# Nanobody design against ribosome-binding factor A

The target is ribosome-binding factor A from the Patescibacteria group.

Target sequence: MSKQRHTILTQHLQELAATFVNTQSNKTSLITITNTELAHSLDKIIFYVSVFPETAEGPAIGFLMRKRGECKKYLREKSNINHIPHVEFMIDEGEKSRRRVDELLSE

Starting nanobody, numbered sequentially along the chain rather than by an antibody scheme: QVQLQESGGGLVQPGGSLRLSCAASGFTVSDAYMRWYRQAPGEEREFVAFIYPGSDITNYADSVKGRFTISRDNGKNTLYLQMNSLKPEDTAVYFCVASPPDSPTSWGQGTQVTVSS

In silico complex, binder last:
């Protein structure tokens, strides 16, 4: 697969996954997909998330882990791709650093 | 309800090793998003490593990659950080951080690691 096609596929799956996460959201936390890594083998995709407030990270990641199969099914149905990678969700630890810098600059 | 007790810190020479432990109660370590953070004097808390719930998927800060190993022992409900090839810049208070699926994120009190000749 070309580098351009890999990037386009990654962005498409991220947009679909963001929509899926938004339909599953509740009022206790905000979950945002901030980065996505699609394995070159196309067997695995990792959606990195930020959670607000940070104290809700445990419940949020626990919830997302329970929804991995449903997310994969949603991606298959909405993307028309026969082979959808295994879905994982992880906290974006790099996003925390970027967010802190932005907060300091905004003061 | 959630309790975290770090141990294993101390004074060590450059190039030495330490193993930190974090004994957990009130939740099952293998079900939680477990992390190590550290904080040097006058600095912000820095991510060190995580281990993903229900699997052996791990990740590390670039500054410790290849030198530190995060692990857990489910029988003892304990998280570990094996620190090898220690450097003076590793000097910090090290915190165990637990994010269980049904509880807020909790921080331990920390254990001091000092790397000095």
């Amino acid at each position: 697969m070309s580098k351009q096609r890999h990037t386009i596929l990654t962005q498409h799956l991220q947009e679909l996954a963001a929509t899926f996460v938004n339909t599953q959201s509740n009022k206790t936390s905000l979950i945002t997909i901030t980065n996505t890594e699609l394995a070159h083998s196309l067997d695995k995709i990792i959606f990195y998330v930020s959670v607000f407030p940070e104290t809700a990270e445990g419940p949020a990641i626990g919830f997302l882990m329970r929804k991995r199969g449903e997310c994969k099914k949603y991606l298959r149905e909405k993307s028309n791709i026969n082979h959808i990678p295994h879905v994982e969700f992880m906290i974006d630890e790099g996003e925390k650093s970027r967010r802190r810098v932005d907060e300091l600059l905004s003061e | 309800q959630v309790q975290l007790q770090e141990s294993g810190g101390g004074l060590v020479q450059p190039g030495g090793s330490l193993r930190l432990s974090c004994a957990a109660s009130g939740f099952t370590v293998s079900d939680a998003y477990m992390r190590w953070y550290r904080q040097a004097p006058g600095e912000e808390r820095e991510f060190v490593a995580f281990i993903y719930p229900g699997s052996d998927i791990t990740n590390y800060a670039d500054s410790v990659k290849g030198r530190f190993t995060i692990s857990r022992d489910n029988g003892k409900n304990t998280l570990y950080l094996q620190m090898n090839s220690l450097k003076p810049e590793d000097t910090a208070v090290y915190f165990c951080v637990a994010s269980p699926p049904d509880s807020p994120t909790s921080w331990g009190q920390g254990t001091q690691v000092t790397v000095s000749s």

Every structure and every effect on binding described here is predicted by computation, not measured.

## 1. T105N

The first candidate carries T105N in CDR3 and ranks about level with the starting design. The binder's T105 makes a backbone-to-backbone hydrogen bond with T55, in a target loop. Asparagine keeps that bond, rests against T55, and adds hydrogen bonds to the target's E57 and the backbone of its E54. An amide suits this polar, acidic patch, yet the added contacts bring no clear advantage. The starting sequence remains the working design.

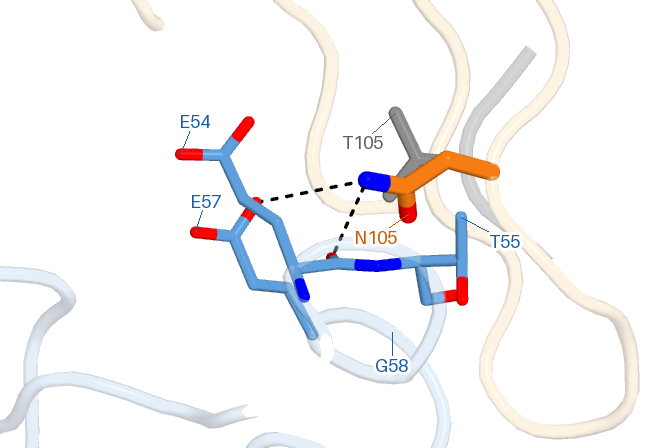
T105N beside target E54, T55, E57 and G58, with the old side chain in gray, the new one in orange and target residues in blue. Each close-up shows one of several predicted models, with close polar atoms joined by dashes; some don't hold up in repeat predictions, and the text doesn't count them.

## 2. S103P

S103P, also in CDR3, is disfavored by the calculation. The serine only grazes G58 and P59 in a target helix, and the proline candidate has no reliable placement from which to read new contacts. Proline restricts the backbone and removes its amide hydrogen. In a loop that already has prolines at 100, 101 and 104, another may force an unsuitable shape. S103 stays.

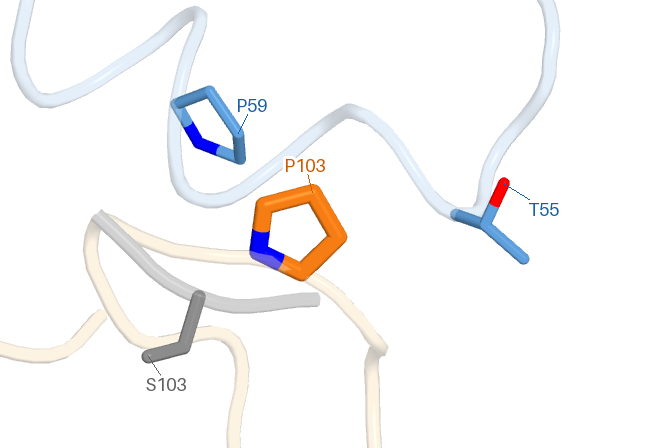
S103P with target T55 and P59.

## 3. Y33N

With Y33N in CDR1, the candidate ranks far lower. The binder's tyrosine lies against I91 on a target strand and hydrogen-bonds to the target's E93. After the replacement, the complex cannot be modelled with confidence. Asparagine can form hydrogen bonds too, but it probably lacks both the reach and the broad ring needed to cover an isoleucine. The working design keeps Y33.

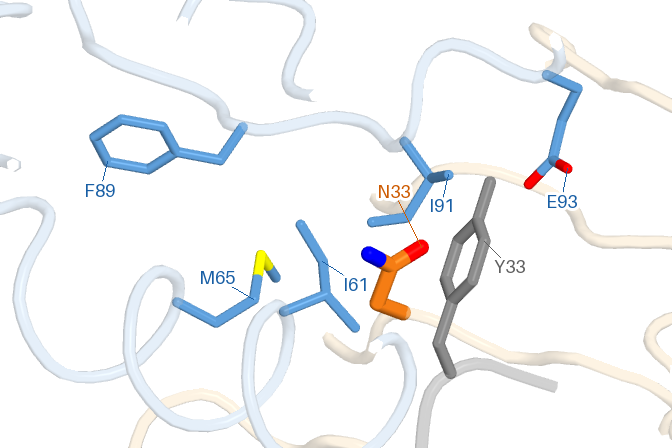
Y33N among target I61, M65, F89, I91 and E93.

## 4. S99N

The CDR3 replacement S99N brings a large predicted loss. Serine makes only marginal contact with the target's E57 and G58, and the asparagine candidate finds no dependable binding arrangement. So little contact does not explain so large an effect. One possibility is that space beside the target helix is tight, leaving room for a serine but not for a bulkier amide. The replacement is dropped.

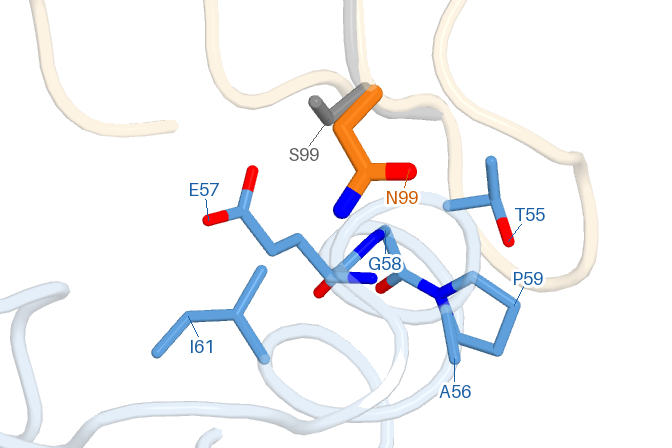
S99N laid onto the earlier design's pose, with target T55, A56, E57, G58, P59 and I61.

## 5. P100M+P101G

P100M+P101G replaces adjacent CDR3 prolines, and the modelled interface deteriorates sharply. Both prolines skim the target's G58 and P59, with P101 also near G62. The new candidate's position on the target is uncertain. The prolines may matter mainly by holding the loop in shape, a restraint that methionine and especially glycine would relax. The loss cannot be assigned to either replacement, and neither is kept.

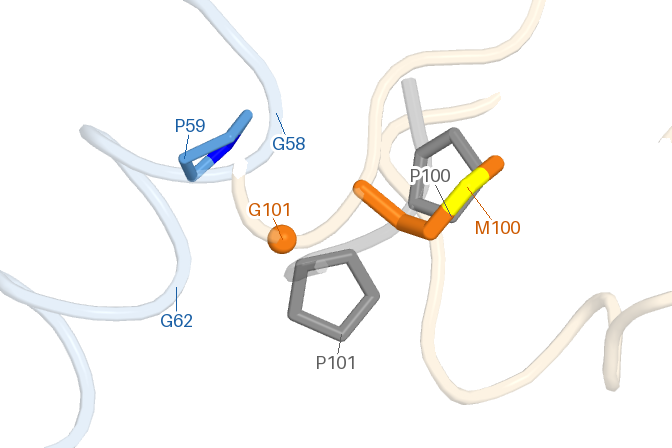
P100M+P101G laid onto the earlier design's pose, with target G58, P59 and G62.

## 6. T105G

T105G is inferior by the score. The threonine's hydrogen bond to target T55 uses backbone atoms, so glycine could in principle preserve it, but no trustworthy complex emerges. Since asparagine is tolerated here, threonine itself is not required. More likely, having a side chain helps steady this end of CDR3, whereas glycine leaves it too mobile. The working design is unchanged.

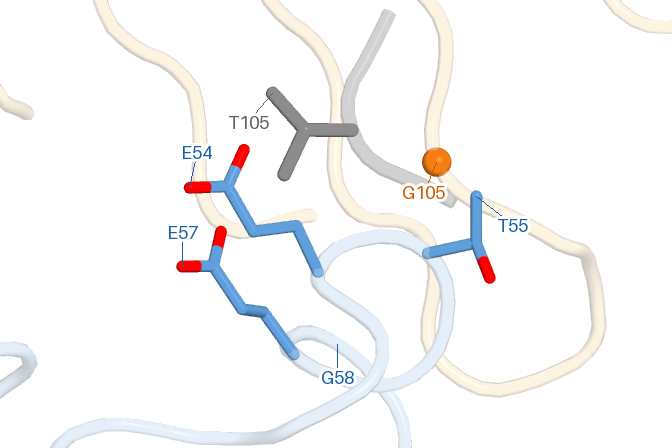
T105G with target E54, T55, E57 and G58.

## 7. Y33N+Y52D

Combining replacements in CDR1 and CDR2, Y33N+Y52D ranks far below the working design. Y33 covers the target's I91 and bonds to its E93. Y52 lies against target M65, E88 and M90, with hydrogen bonds to E88 and the backbone of F89. Without these rings, the binder has no convincing placement. Aspartate looks a poor match for methionines and a nearby glutamate, but Y33N is already very costly alone, so the effect of Y52D is unresolved. Both tyrosines stay.

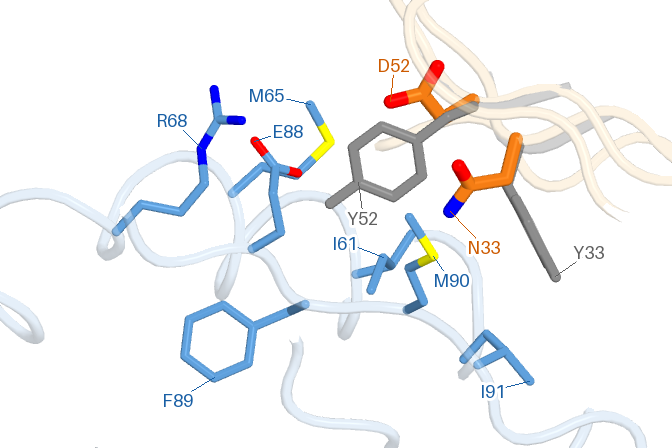
Y33N+Y52D laid onto the earlier design's pose, with target I61, M65, R68, E88, F89, M90 and I91.

## 8. P53K

The calculation disfavors P53K in CDR2. Proline sets its compact, nonpolar ring against M65 on the target helix, while the lysine candidate cannot be positioned reliably. A long, charged side chain probably fits this hydrophobic contact less well, and it may also loosen the CDR2 turn. P53 is retained.

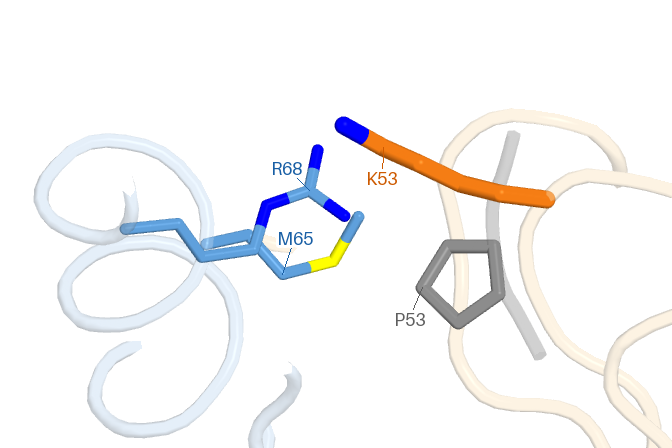
P53K laid onto the earlier design's pose, with target M65 and R68.

## 9. F50D

With F50D in CDR2, the modelled interface improves. The phenylalanine only brushes the target's M90 and E93, and the aspartate makes no persistent target contact at all. The differences appear in its neighbors. The binder's Y52 and P53 both gain contact with target I61. Y52 also gives up its hydrogen bonds to target E88 and the F89 backbone, and bonds instead to the backbone of I91.

A reasonable inference is that removing the bulky ring lets CDR2 settle differently against the helix and strand. Whether the negative charge helps is unknown. F50D enters the working design.

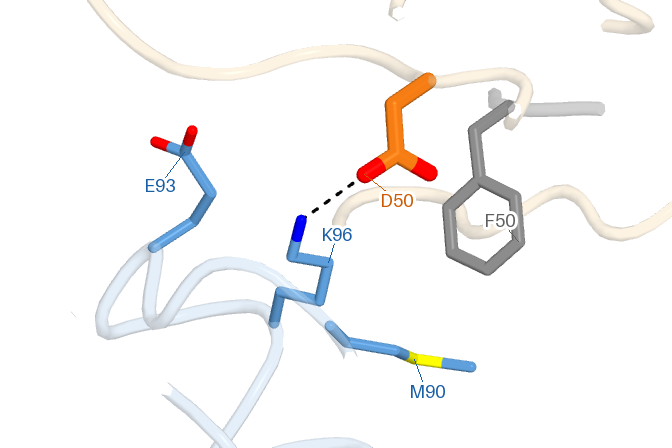
F50D with target M90, E93 and K96.

## 10. T105N

T105N, now made alongside D50, gives a predicted gain. As in the first candidate, asparagine preserves the backbone hydrogen bond to target T55, nestles against that residue, and adds hydrogen bonds to target E57 and the E54 backbone.

The contacts are the same as before, so they do not explain the different outcome. The shift around CDR2 may let the binder profit more from this attachment to the target loop. A replacement that is neutral in one background can be useful in another, and the working design now carries F50D+T105N.

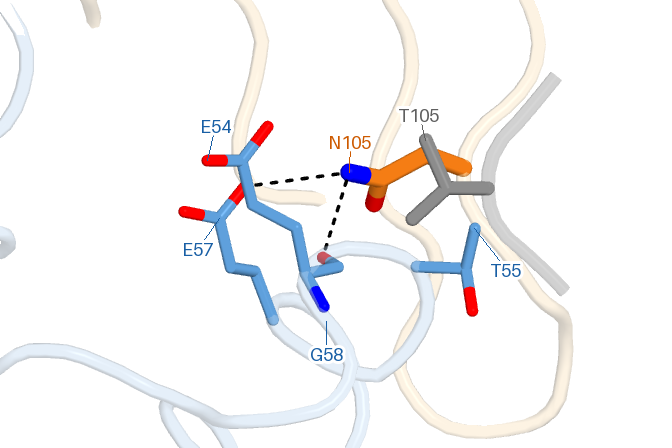
T105N with target E54, T55, E57 and G58.

## 11. V29L+I57S

V29L+I57S ranks higher than the working design. At position 29 in CDR1, neither valine nor leucine has a lasting contact with the target. In CDR2, the binder's I57 by now rests against target E88, and the serine that replaces it only just reaches target M90.

Taking a hydrophobic group away from a glutamate could help, as could a change in the binder's own packing around L29. These are inferences, and neither replacement is tested alone. Both are carried forward.

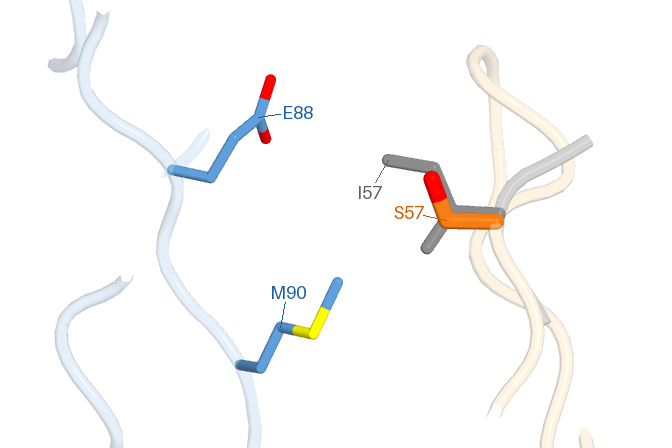
I57S with target E88 and M90.

## 12. R35N

A large predicted loss follows R35N in CDR1. The arginine forms salt bridges with the target's E57 and E93, although it also sits near the like charge of target K96. With asparagine, the calculation no longer settles on a credible complex. A short, neutral side chain cannot make those salt bridges, and their value apparently outweighs any repulsion from K96. R35 remains.

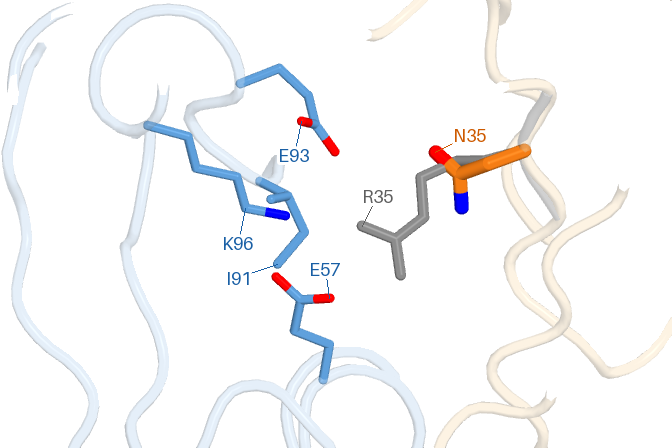
R35N laid onto the earlier design's pose, with target E57, I91, E93 and K96.

## 13. P104D

P104D in CDR3 leaves the ranking essentially unchanged. Proline is at the fringe of target T55, and aspartate makes fuller contact with it but adds no hydrogen bond or salt bridge. This position seems able to accept a charge and to do without proline's rigidity. With no clear gain, the working design keeps P104.

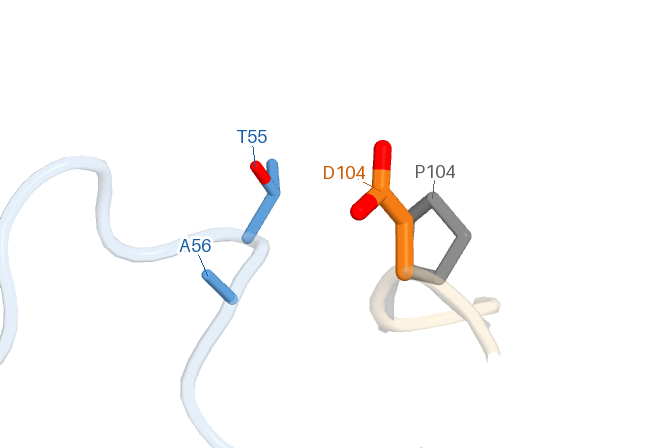
P104D with target T55 and A56.

## 14. P100D

P100D is strongly disfavored by the calculation. Aspartate touches the target's G58 and P59 as lightly as proline does, while over in CDR2, Y52 loses its contact with target I61. The local contacts say little about the size of the loss. Together with P100M+P101G, the result suggests that P100 maintains a loop shape on which the wider fit depends. A new negative charge near an acidic stretch of the target may add to the cost. The proline stays.

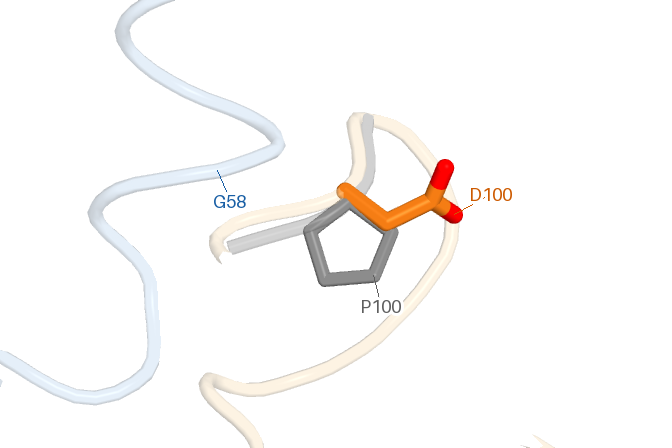
P100D with target G58.

## 15. R35Q+S99K

The candidate R35Q+S99K is far inferior by the score. Glutamine at 35 replaces the salt bridges to target E57 and E93 with a hydrogen bond to E93. Lysine at 99, where serine hardly reaches target G58, forms its own salt bridge to E57 but lies near target K96.

Elsewhere, the binder's Y33 gains contact with I61 and a hydrogen bond to E93. However, its D50 comes close to the like-charged E93, and its N105 loses hold of E54 and T55. Moving the positive charge evidently does not reproduce what arginine provides. Either replacement could be responsible, as asparagine is very costly at each position, and neither is adopted.

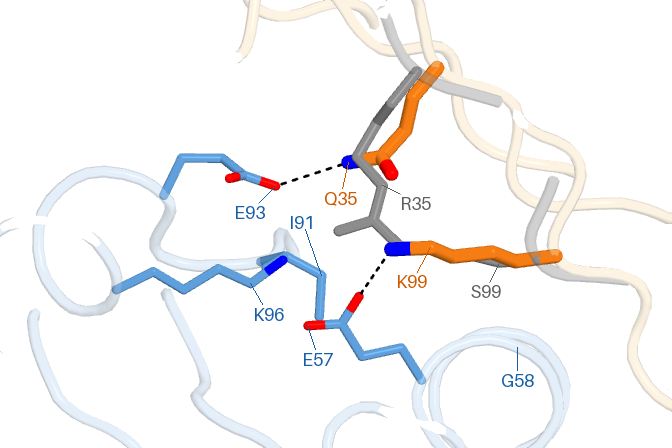
R35Q+S99K with target E57, G58, I91, E93 and K96.

## 16. S99T+P101L

For S99T+P101L in CDR3, the modelled interface deteriorates. Threonine, like serine, makes only slight contact with target G58. Leucine lies against target G62, whereas proline grazes G58 and P59, and the binder's D102 gains a salt bridge to target R66.

Against these additions, Y52 loses target I61, and N105 loses its hydrogen bonds to the backbone of target E54 and T55. The loop seems to shift toward new partners at the expense of more useful ones. The two replacements cannot be judged separately, and both are dropped.

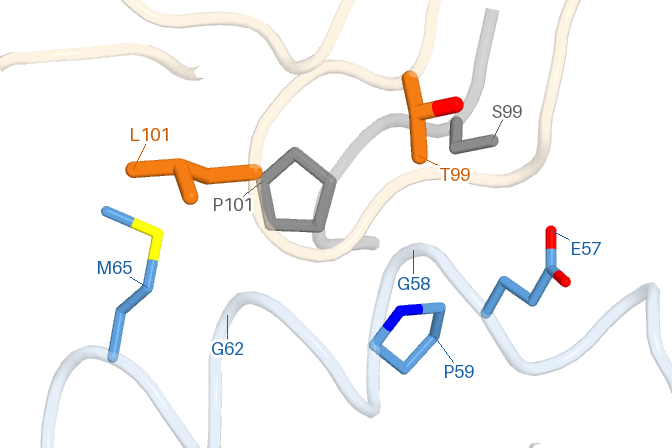
S99T+P101L with target E57, G58, P59, G62 and M65.

## 17. Y52N+S57N

The CDR2 pair Y52N+S57N ranks much lower. Y52 lies against target I61 and M90 and hydrogen-bonds to the I91 backbone. Asparagine instead touches M65 and M90 and bonds to the F89 backbone. The binder's N57 goes beyond serine's faint contact with M90, resting on target E88 and hydrogen-bonding to it and to target K44.

Y33 gains contact with target I61, but P53 loses M65, and N105 loses its packing and backbone bond with T55. The new polar contacts probably cannot make up for the missing ring and the shifted fit, though neither replacement is isolated. The working design stands.

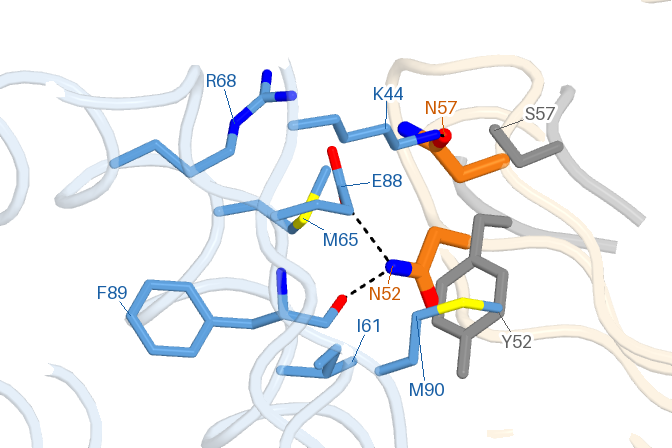
Y52N+S57N with target K44, I61, M65, R68, E88, F89 and M90.

## The resulting design

The best design overall is the one from candidate 11, carrying V29L+F50D+I57S+T105N. It ranks far higher than the starting nanobody, and its interface is predicted with confidence.

Final sequence: QVQLQESGGGLVQPGGSLRLSCAASGFTLSDAYMRWYRQAPGEEREFVADIYPGSDSTNYADSVKGRFTISRDNGKNTLYLQMNSLKPEDTAVYFCVASPPDSPNSWGQGTQVTVSS

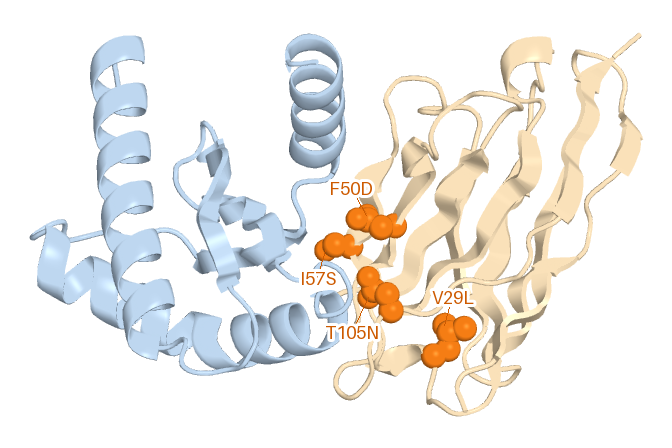
The whole final complex, with the target in pale blue, the binder in pale orange and the side chains that differ from the start as orange spheres.

## What this target wants from a binder

The predictions favor a long, positively charged side chain at binder position 35, where arginine bridges the target's E57 and E93. Framework residues surround this center: Y37 hydrogen-bonds to target E93 and K96, F47 lies against E93, and E44 meets target R100. These framework positions are never varied, so their importance is untested.

The target's hydrophobic patch appears to suit rings. Binder Y33 covers I91, P53 rests on M65, and Y52 contacts I61 and M90 while bonding to the I91 backbone. The evidence is direct for positions 33 and 53, and comes only from paired replacements for 52. Nearby, the calculation prefers aspartate to phenylalanine at 50, and serine at 57 in company with L29.

In CDR3, the predictions favor asparagine at 105, once D50 is present, to engage the target's E54, T55 and E57. They also favor retaining S99, P100, P101 and S103, which touch the target only lightly but probably set the loop's shape and fit. Position 104 tolerates aspartate.

The changes to avoid, by these predictions, are neutralizing R35, shrinking the tyrosines, putting lysine at 53, enlarging S99, replacing P100, and introducing proline at 103 or glycine at 105. New salt bridges or hydrogen bonds bring no predicted gain in candidates that also pull Y52 away from target I61 or N105 away from the target loop.